An aspartate at the very end of the target sequence holds its negative charge up against the heavy-chain loops of an antibody Fv. It belongs to the RQC P-site tRNA stabilizing factor from Bacillota, and beside it run strands that mix hydrophobic and charged side chains. Every structure and outcome here is predicted by a computer model, and none has been tested experimentally.

Target sequence: MRLDKFLKTARIIKRRTVAKDFALSERIMVNGKIAKPSTLVKAGDIVKMKIGDRELVFEILAIKENIKTTEAKDLYRIID

Starting Fv: VH: EVQLVESGGGLVQPGGSLRLSCAASGFTLDSKAMHWVRQAPGKGLEWVGLIRRKNGITIYDPKFQDRATISADNSKNTAYLQMNSLRAEDTAVYYCARLSQEGRDYWGQGTLVTVSS VL: DIQMTQSPSSLSASVGDRVTITCRASRDINDRLNWYQQKPGKAPKVLIYYADKLEEGVPSRFSGSGSGTDYTLTISSLQPEDFATYYCLQNNFKPATFGQGTKVEIK

A model of the two together, with the target as the first chain:
């Protein structure tokens, strides 16, 4: 699945166009490498998103499509 | 029984370097991170950084990022904190910990680092 | 980073008093907040995780509440062993950040 689609599907970013712009500004890394909107992601991937002076860091748990909002948090886990 | 044991503390001159160890026992490699937290005498807790040993991801508080290195040797079940360019304000007890949003934190006893001329 | 503002910085209380300590985060931290107790010379001990969940073995006089940016630790009836320093921690965002602590002292 594309990174931008995953961020929208998991409800981490509400709009896919915002997810594309965020990735194009080099604020997202996947497994330690700067990612593009088209970067393919899979379960087990570690994603780091720079949001101002802070980071959201999570592991992808599953790749699924057409999920309910209540199921979105099951797709990833914040790194403890 | 899960245990974390820090070592490598002691007296260091300003500008010096020190490597702290955190030996873990009673559990196997997992997906949880190992954290370093410090506390200056009479002061609050301060997060330094983490390593997720399963994949080697490290994250630092930006104020330490240019002079701290967190690493692990998974064959020894041990994490490390290397600190360089030490200053008097780095005097603290350094803890290693497994911090969890799902309960069951584990903390070491801490190791004291004193930076003094 | 996330600013964690803990209130009060210190308080004096008697055994049996109800004690309330607050933490305010500068952003919504999605309930990823722990409360710790620390006694002199000891490592911190987790009391509450995920904002309101009591750690196994922690007395039921401790409770956590709140969501979003505002969180509270309550001790319903203070005991002699509860005189300590208390910290909140957010670990939703990195760097993880502690509150500055609340020292609970005997009156």
């Amino acid at each position: 699945m594309r990174l931008d689609k995953f961020l929208k599907t998991a409800r981490i970013i509400k709009r896919r166009t915002v997810a594309k712009d965020f990735a194009l500004s080099e604020r997202i890394m996947v497994n330690g490498k700067i990612a593009k909107p088209s970067t393919l992601v899979k379960a087990g991937d570690i994603v780091k998103m720079k949001i101002g002076d802070r980071e959201l860091v999570f592991e992808i748990l599953a790749i699924k499509e057409n999920i309910k909002t209540t199921e979105a948090k099951d797709l990833y886990r914040i790194i403890d | 029984e899960v245990q974390l044991v820090e070592s490598g503390g002691g007296l260091v001159q300003p500008g010096g370097s020190l490597r702290l160890s955190c030996a873990a026992s009673g559990f196997t490699l997992d997906s949880k991170a190992m954290h370093w937290v410090r506390q200056a005498p009479g002061k609050g807790l301060e997060w330094v950084g983490l390593i997720r040993r399963k994949n080697g991801i490290t994250i630092y508080d930006p104020k330490f990022q240019d002079r701290a290195t967190i690493s692990a040797d998974n064959s020894k079940n041990t994490a490390y904190l290397q600190m360089n360019s030490l200053r008097a304000e780095d005097t603290a007890v350094y803890y290693c910990a497994r911090l969890s949003q799902e309960g069951r934190d584990y903390w070491g006893q801490g190791t004291l680092v004193t930076v003094s001329s | 980073d996330i600013q964690m503002t803990q209130s009060p910085s210190s308080l004096s209380a008697s055994v049996g008093d109800r004690v309330t300590i607050t933490c305010r985060a500068s952003r919504d931290i999605n309930d990823r907040l722990n409360w710790y107790q620390q006694k002199p010379g000891k490592a911190p001990k987790v009391l509450i995780y995920y904002a309101d969940k009591l750690e196994e073995g922690v007395p039921s006089r401790f409770s956590g509440s709140g969501s979003g940016t505002d969180y509270t630790l309550t001790i319903s009836s203070l005991q002699p062993e509860d005189f300590a320093t208390y910290y909140c921690l957010q670990n939703n965002f990195k760097p993880a950040t502690f509150g500055q602590g609340t020292k609970v002292e005997i009156k």

Binder residues are marked VH or VL and numbered sequentially along each chain; unmarked residues belong to the target. At the start, that aspartate, D80, meets VH K32, VH H35 and VH Q101. VH R52 pairs with E59, VL F93 rests against R54 and L56, and VL K94 hydrogen-bonds to the backbones of E55 and I79. Each candidate is built from, and compared with, the baseline: the best design so far.

## Candidate 1: VL R32

VL R32→N is expected to reduce affinity sharply and is dropped. The arginine lies against I78, whereas the asparagine variant cannot be placed reliably on the target. The shorter side chain may lack the reach to cover that isoleucine.

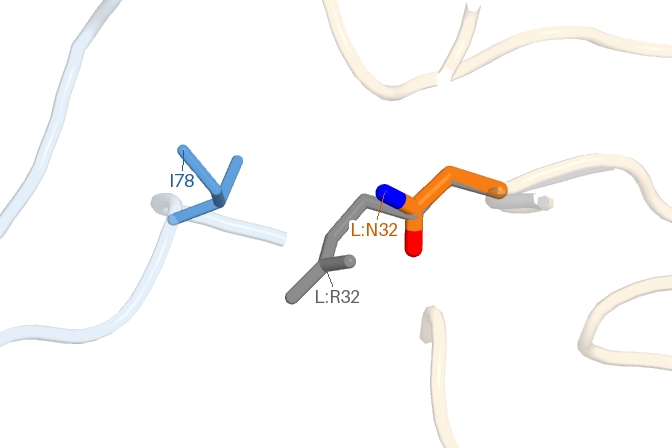
VL R32→N near I78, overlaid on the baseline pose, with the old side chain gray, the new one orange and the target blue. Each close-up shows one of several predicted models, with close polar atoms joined by dashes; the discussion ignores those that don't recur across predictions.

## Candidate 2: VH Q101

With VH Q101→E, predicted affinity falls steeply, so glutamine stays. It sits against D80, and glutamate leaves no dependable binding mode. Repulsion between neighboring carboxylates is a plausible cause.

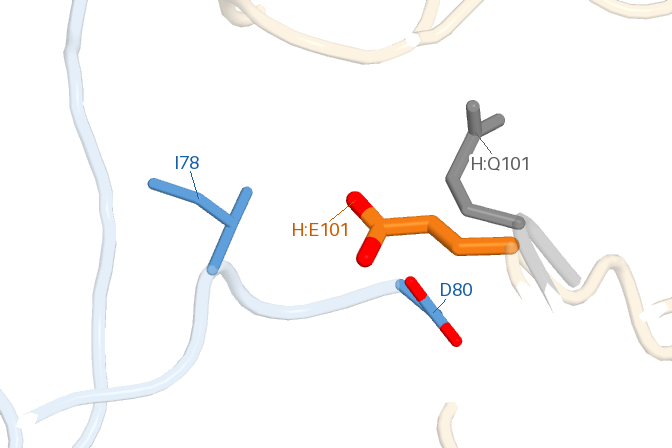
VH Q101→E on the baseline pose, with I78 and D80.

## Candidate 3: VL P95

A large loss of affinity is expected from VL P95→K, which is discarded. The proline only grazes D53, and the lysine variant has no trustworthy placement. Proline restricts the backbone, so its value may lie in shaping CDR-L3.

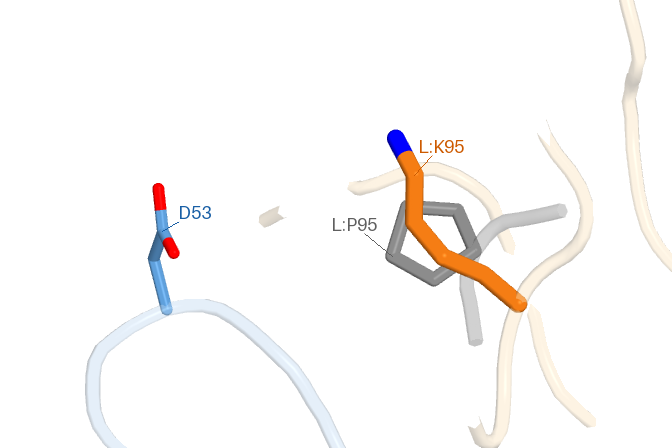
VL P95→K on the baseline pose, beside D53.

## Candidate 4: VH Q101

VH Q101→S is expected to enhance affinity and becomes the baseline. Where glutamine simply leans on D80, serine hydrogen-bonds to it through both backbone and side chain. D80 also trades its salt bridge with VH K32 for one with VL R32. A compact hydroxyl donor seems well suited to this acidic residue.

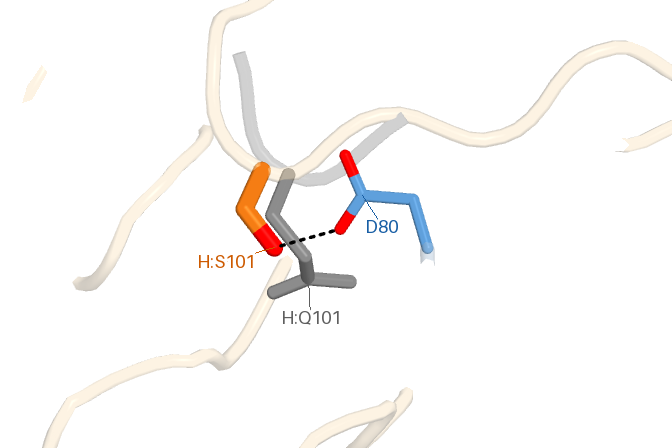
VH Q101→S beside D80.

## Candidate 5: VH L50

For VH L50→E, the prediction is much weaker binding, and leucine is retained. Leucine brushes D80; with glutamate, the complex is too uncertain to interpret. Negative charge near the aspartate may again be responsible.

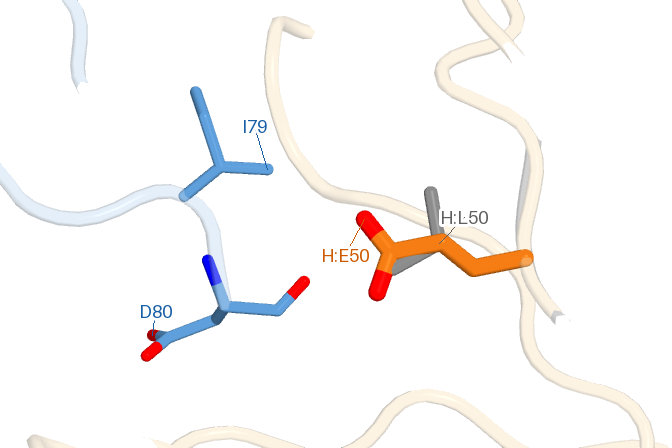
VH L50→E on the baseline pose, with I79 and D80.

## Candidate 6: VL N30

VL N30→Y is expected to reduce affinity greatly and is set aside. Asparagine makes glancing contact with K73, while tyrosine yields no convincing arrangement. Its long aromatic side chain might crowd this edge, though the contacts do not establish that.

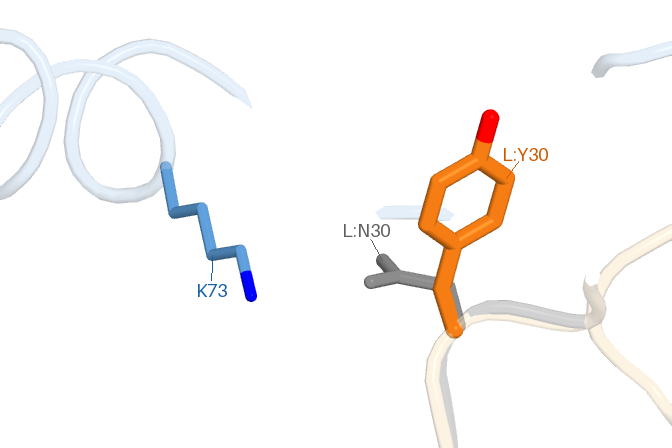
VL N30→Y on the baseline pose, near K73.

## Candidate 7: VL N91 and VL F93

Together, VL N91→L + VL F93→W are expected to enhance affinity, and both carry forward. Tryptophan keeps phenylalanine's contacts with R54 and L56 and extends to I51 and E55. Leucine settles against D80, where asparagine only skims I78, I79 and D80. The salt bridge between VL R32 and D80 disappears. Broader packing probably outweighs that loss, but neither substitution can be credited alone.

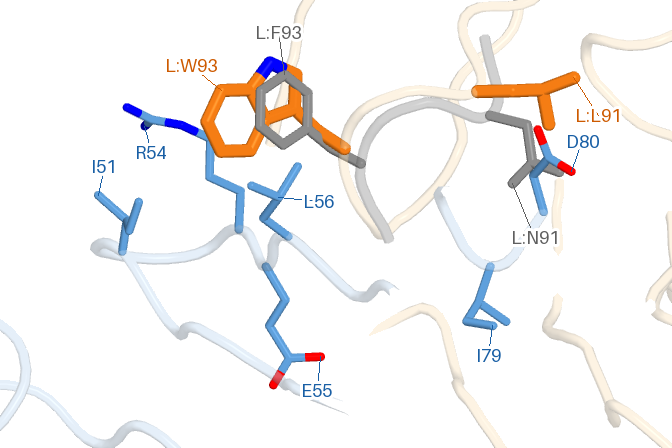
VL N91→L + VL F93→W with I51, R54, E55, L56, I79 and D80.

## Candidate 8: VH D105

Predicted affinity rises with VH D105→G, which joins the baseline. Neither residue contacts the target consistently. Elsewhere, VH A33 gains a backbone-to-backbone hydrogen bond with D80, while VH H35 loses its bond to the D80 backbone. The effect looks indirect, perhaps through added flexibility or removed charge at the base of CDR-H3.

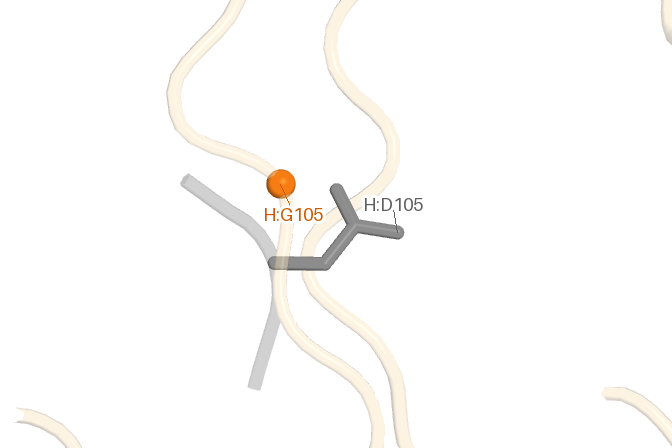
VH D105→G, with no target residue close enough to draw.

## Candidate 9: VL A96

VL A96→S leaves expected affinity essentially unchanged, so alanine stays. Neither side chain engages the target steadily, and the added hydroxyl apparently finds no partner there.

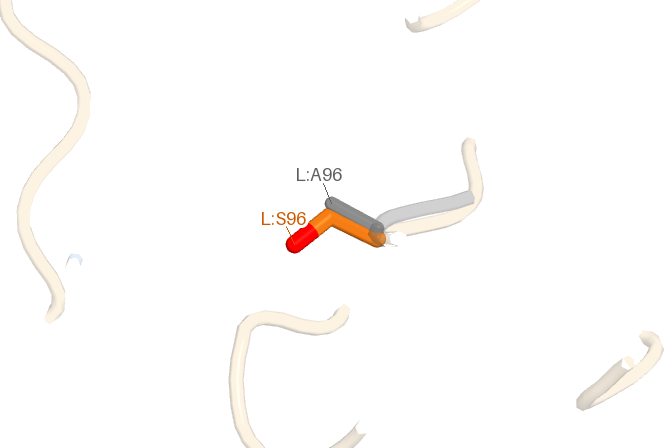
VL A96→S, with no target residue in range.

## Candidate 10: VH H35, VH L50 and VL R32

The combination VH H35→R + VH L50→M + VL R32→L is expected to reduce affinity severely and is not kept. In the baseline, the histidine rests on D80, the leucine grazes I79 and the arginine covers I78. All of these positions face the end of the target chain, but without a reliable model of the variant complex, the blame cannot be divided.

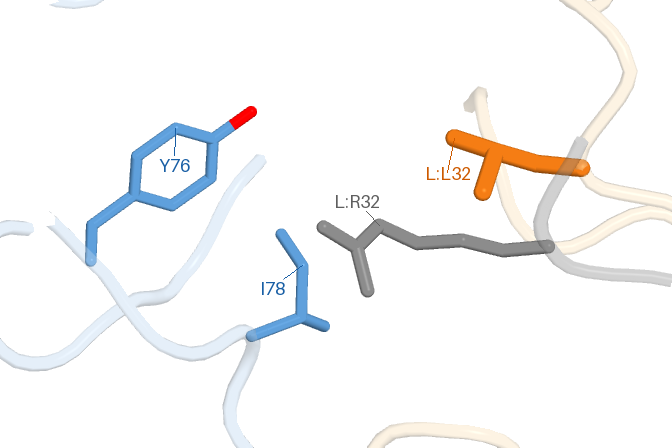
VL R32→L on the baseline pose, with Y76 and I78.

## Candidate 11: VL I29

Little change in affinity is predicted for VL I29→V, and the baseline stands. The substitution trims one carbon from a hydrophobic side chain that has no lasting target contact before or after.

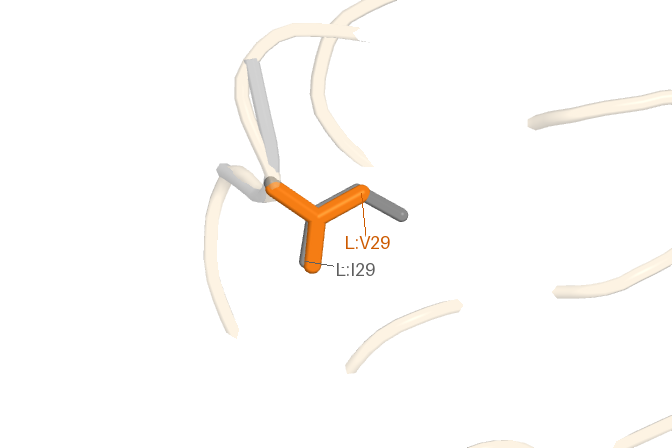
VL I29→V, with no target residue nearby.

## Candidate 12: VH S31

VH S31→T is expected to bind about as well and is not adopted. Serine and threonine both hydrogen-bond to R77, so the extra methyl group seems to add little.

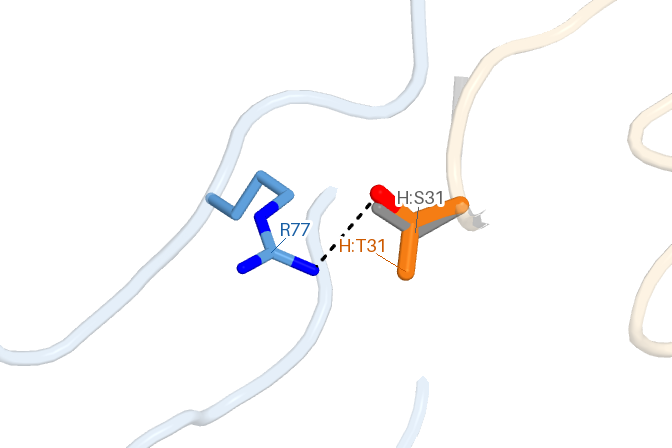
VH S31→T beside R77.

## Candidate 13: VL R27

After VL R27→E, predicted affinity is roughly level, and arginine remains. Glutamate still lies against R54 and turns a like-charge encounter into a salt bridge. The heavy chain's contacts shift too: VH K54 pairs with E59, VH N55 meets I46 and VH H35 regains its D80 bond, but the hydrogen bonds from VH S31 to R77 and from VH A33 to D80 vanish. These gains and losses may cancel.

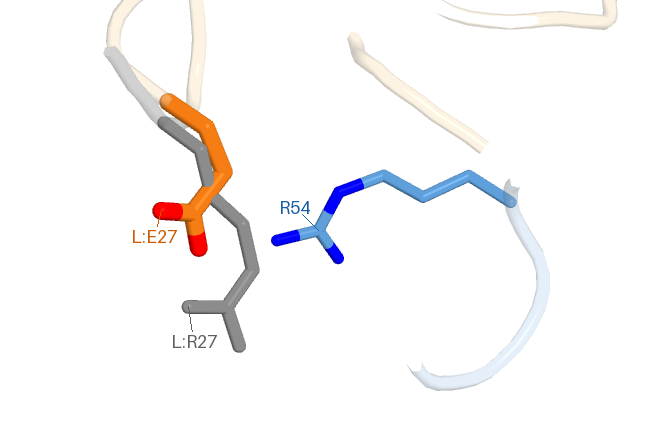
VL R27→E beside R54.

## Candidate 14: VL N30

VL N30→H makes no appreciable difference to expected affinity and is left behind. A faint contact with Y76 gives way to an equally faint one with K73. Histidine is smaller than the tyrosine tried earlier, which may be why it is tolerated.

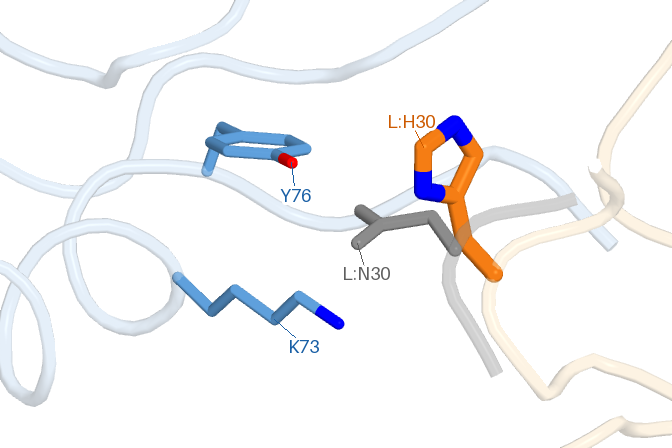
VL N30→H with K73 and Y76.

## Candidate 15: VH S101 and VL W93

VH S101→Q + VL W93→F is expected to reduce affinity substantially, so serine and tryptophan stay. Glutamine keeps the backbone hydrogen bond to D80 but lacks the side-chain one, and phenylalanine gives up I51 and E55. VL L91 also loses D80 and VH S31 loses R77, although VH E102 gains a salt bridge with R77. The result supports the serine and tryptophan as a pair.

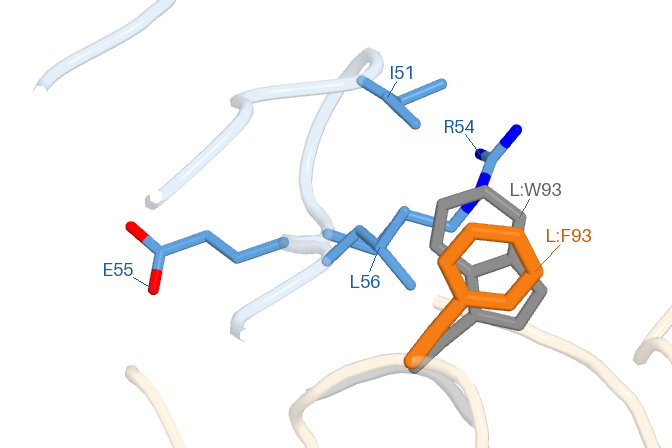
VL W93→F with I51, R54, E55 and L56.

## Candidate 16: VL N30, VL R32 and VL W93

With VL N30→H + VL R32→F + VL W93→F, modelled affinity drops heavily, and the baseline holds. The original residues touch Y76 lightly, I78, and the patch around L56, respectively; the variant has no credible docked position. Since the histidine is tolerated alone, suspicion falls on one or both phenylalanines.

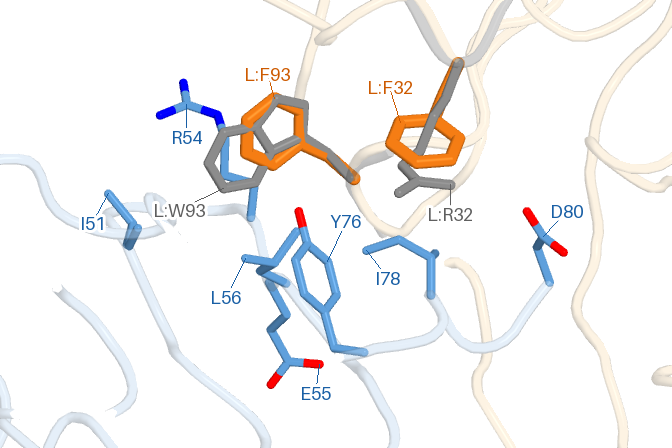
VL R32→F + VL W93→F on the baseline pose, with target residues including I51, R54, L56 and I78.

## Candidate 17: VH D30, VH G56 and VL N92

VH D30→Y + VH G56→S + VL N92→W is expected to enhance affinity, and all three are kept. Asparagine only skims E55, L56 and I78, whereas tryptophan nestles against I12, L56, Y76 and I78. Neither VH position holds a steady target contact before or after.

Elsewhere, VH K54 pairs with E59, VH N55 meets I46 and VH I57 reaches I79, while VH S31 and VH A33 lose their hydrogen bonds to the target. Covering a hydrophobic patch with a broad ring is the likeliest explanation, though no candidate isolates it.

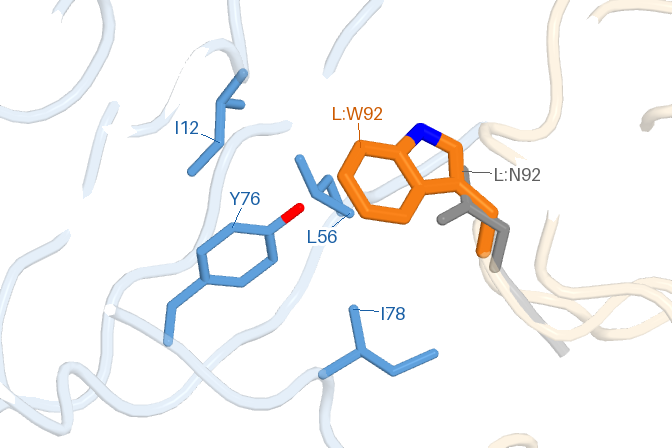
VL N92→W with I12, L56, Y76 and I78.

## Candidate 18: VL R27

Affinity is expected to hold steady with VL R27→K, which is not taken up. Lysine reproduces arginine's situation, lying against R54 with their positive charges close together.

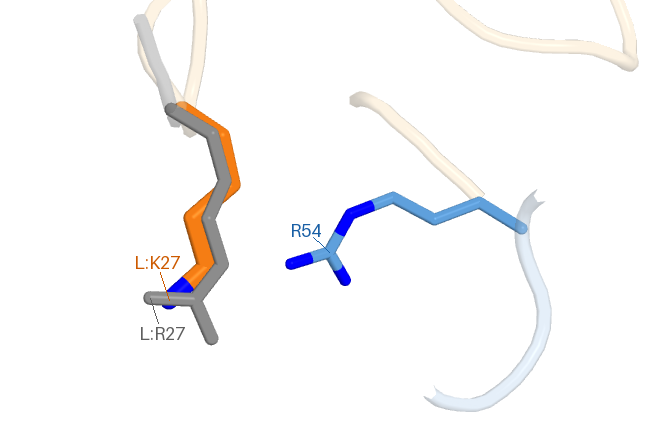
VL R27→K beside R54.

## The resulting design

Candidate 17 is the best overall, with far higher predicted affinity than the starting Fv. It carries VH D30→Y + VH G56→S + VH Q101→S + VH D105→G + VL N91→L + VL N92→W + VL F93→W.

Final Fv: VH: EVQLVESGGGLVQPGGSLRLSCAASGFTLYSKAMHWVRQAPGKGLEWVGLIRRKNSITIYDPKFQDRATISADNSKNTAYLQMNSLRAEDTAVYYCARLSSEGRGYWGQGTLVTVSS VL: DIQMTQSPSSLSASVGDRVTITCRASRDINDRLNWYQQKPGKAPKVLIYYADKLEEGVPSRFSGSGSGTDYTLTISSLQPEDFATYYCLQLWWKPATFGQGTKVEIK

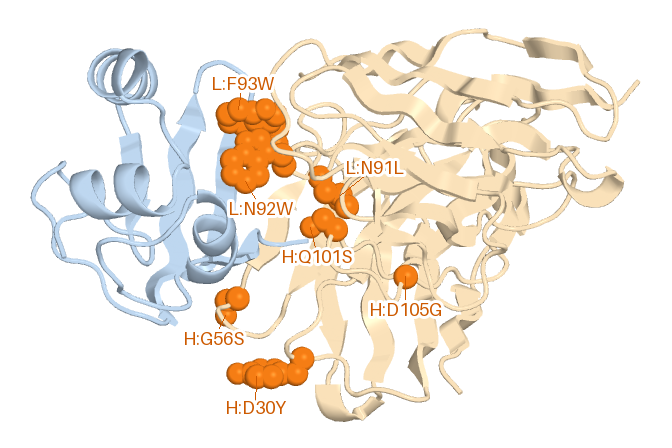
The final complex, with the target pale blue, the binder pale orange and substituted side chains as orange spheres.

## What this target wants

The predictions favor large aromatics in CDR-L3: VL W92 over I12, L56, Y76 and I78, and VL W93 across I51 and R54 through L56. Both arrive alongside other substitutions, so their individual shares are uncertain. Next to them, VL K94 bonds to the target backbone, while the long VL R32 covers I78 and hydrogen-bonds to Y76.

Around D80, they favor a small hydrogen-bond donor, VH S101, with packing from VH H35 and VL L91 and apparently indirect help from VH G105. CDR-H2 supplies positive charges, VH R52 and VH K54, for E59, and hydrophobic side chains, VH I57 and VH I59, for I46, I79 and V57.

VL R27 accepts either charge with little predicted effect. The substitutions to avoid, on these predictions, are those that put glutamate near D80, replace VL R32 with asparagine or VL P95 with lysine, or introduce tyrosine at VL N30.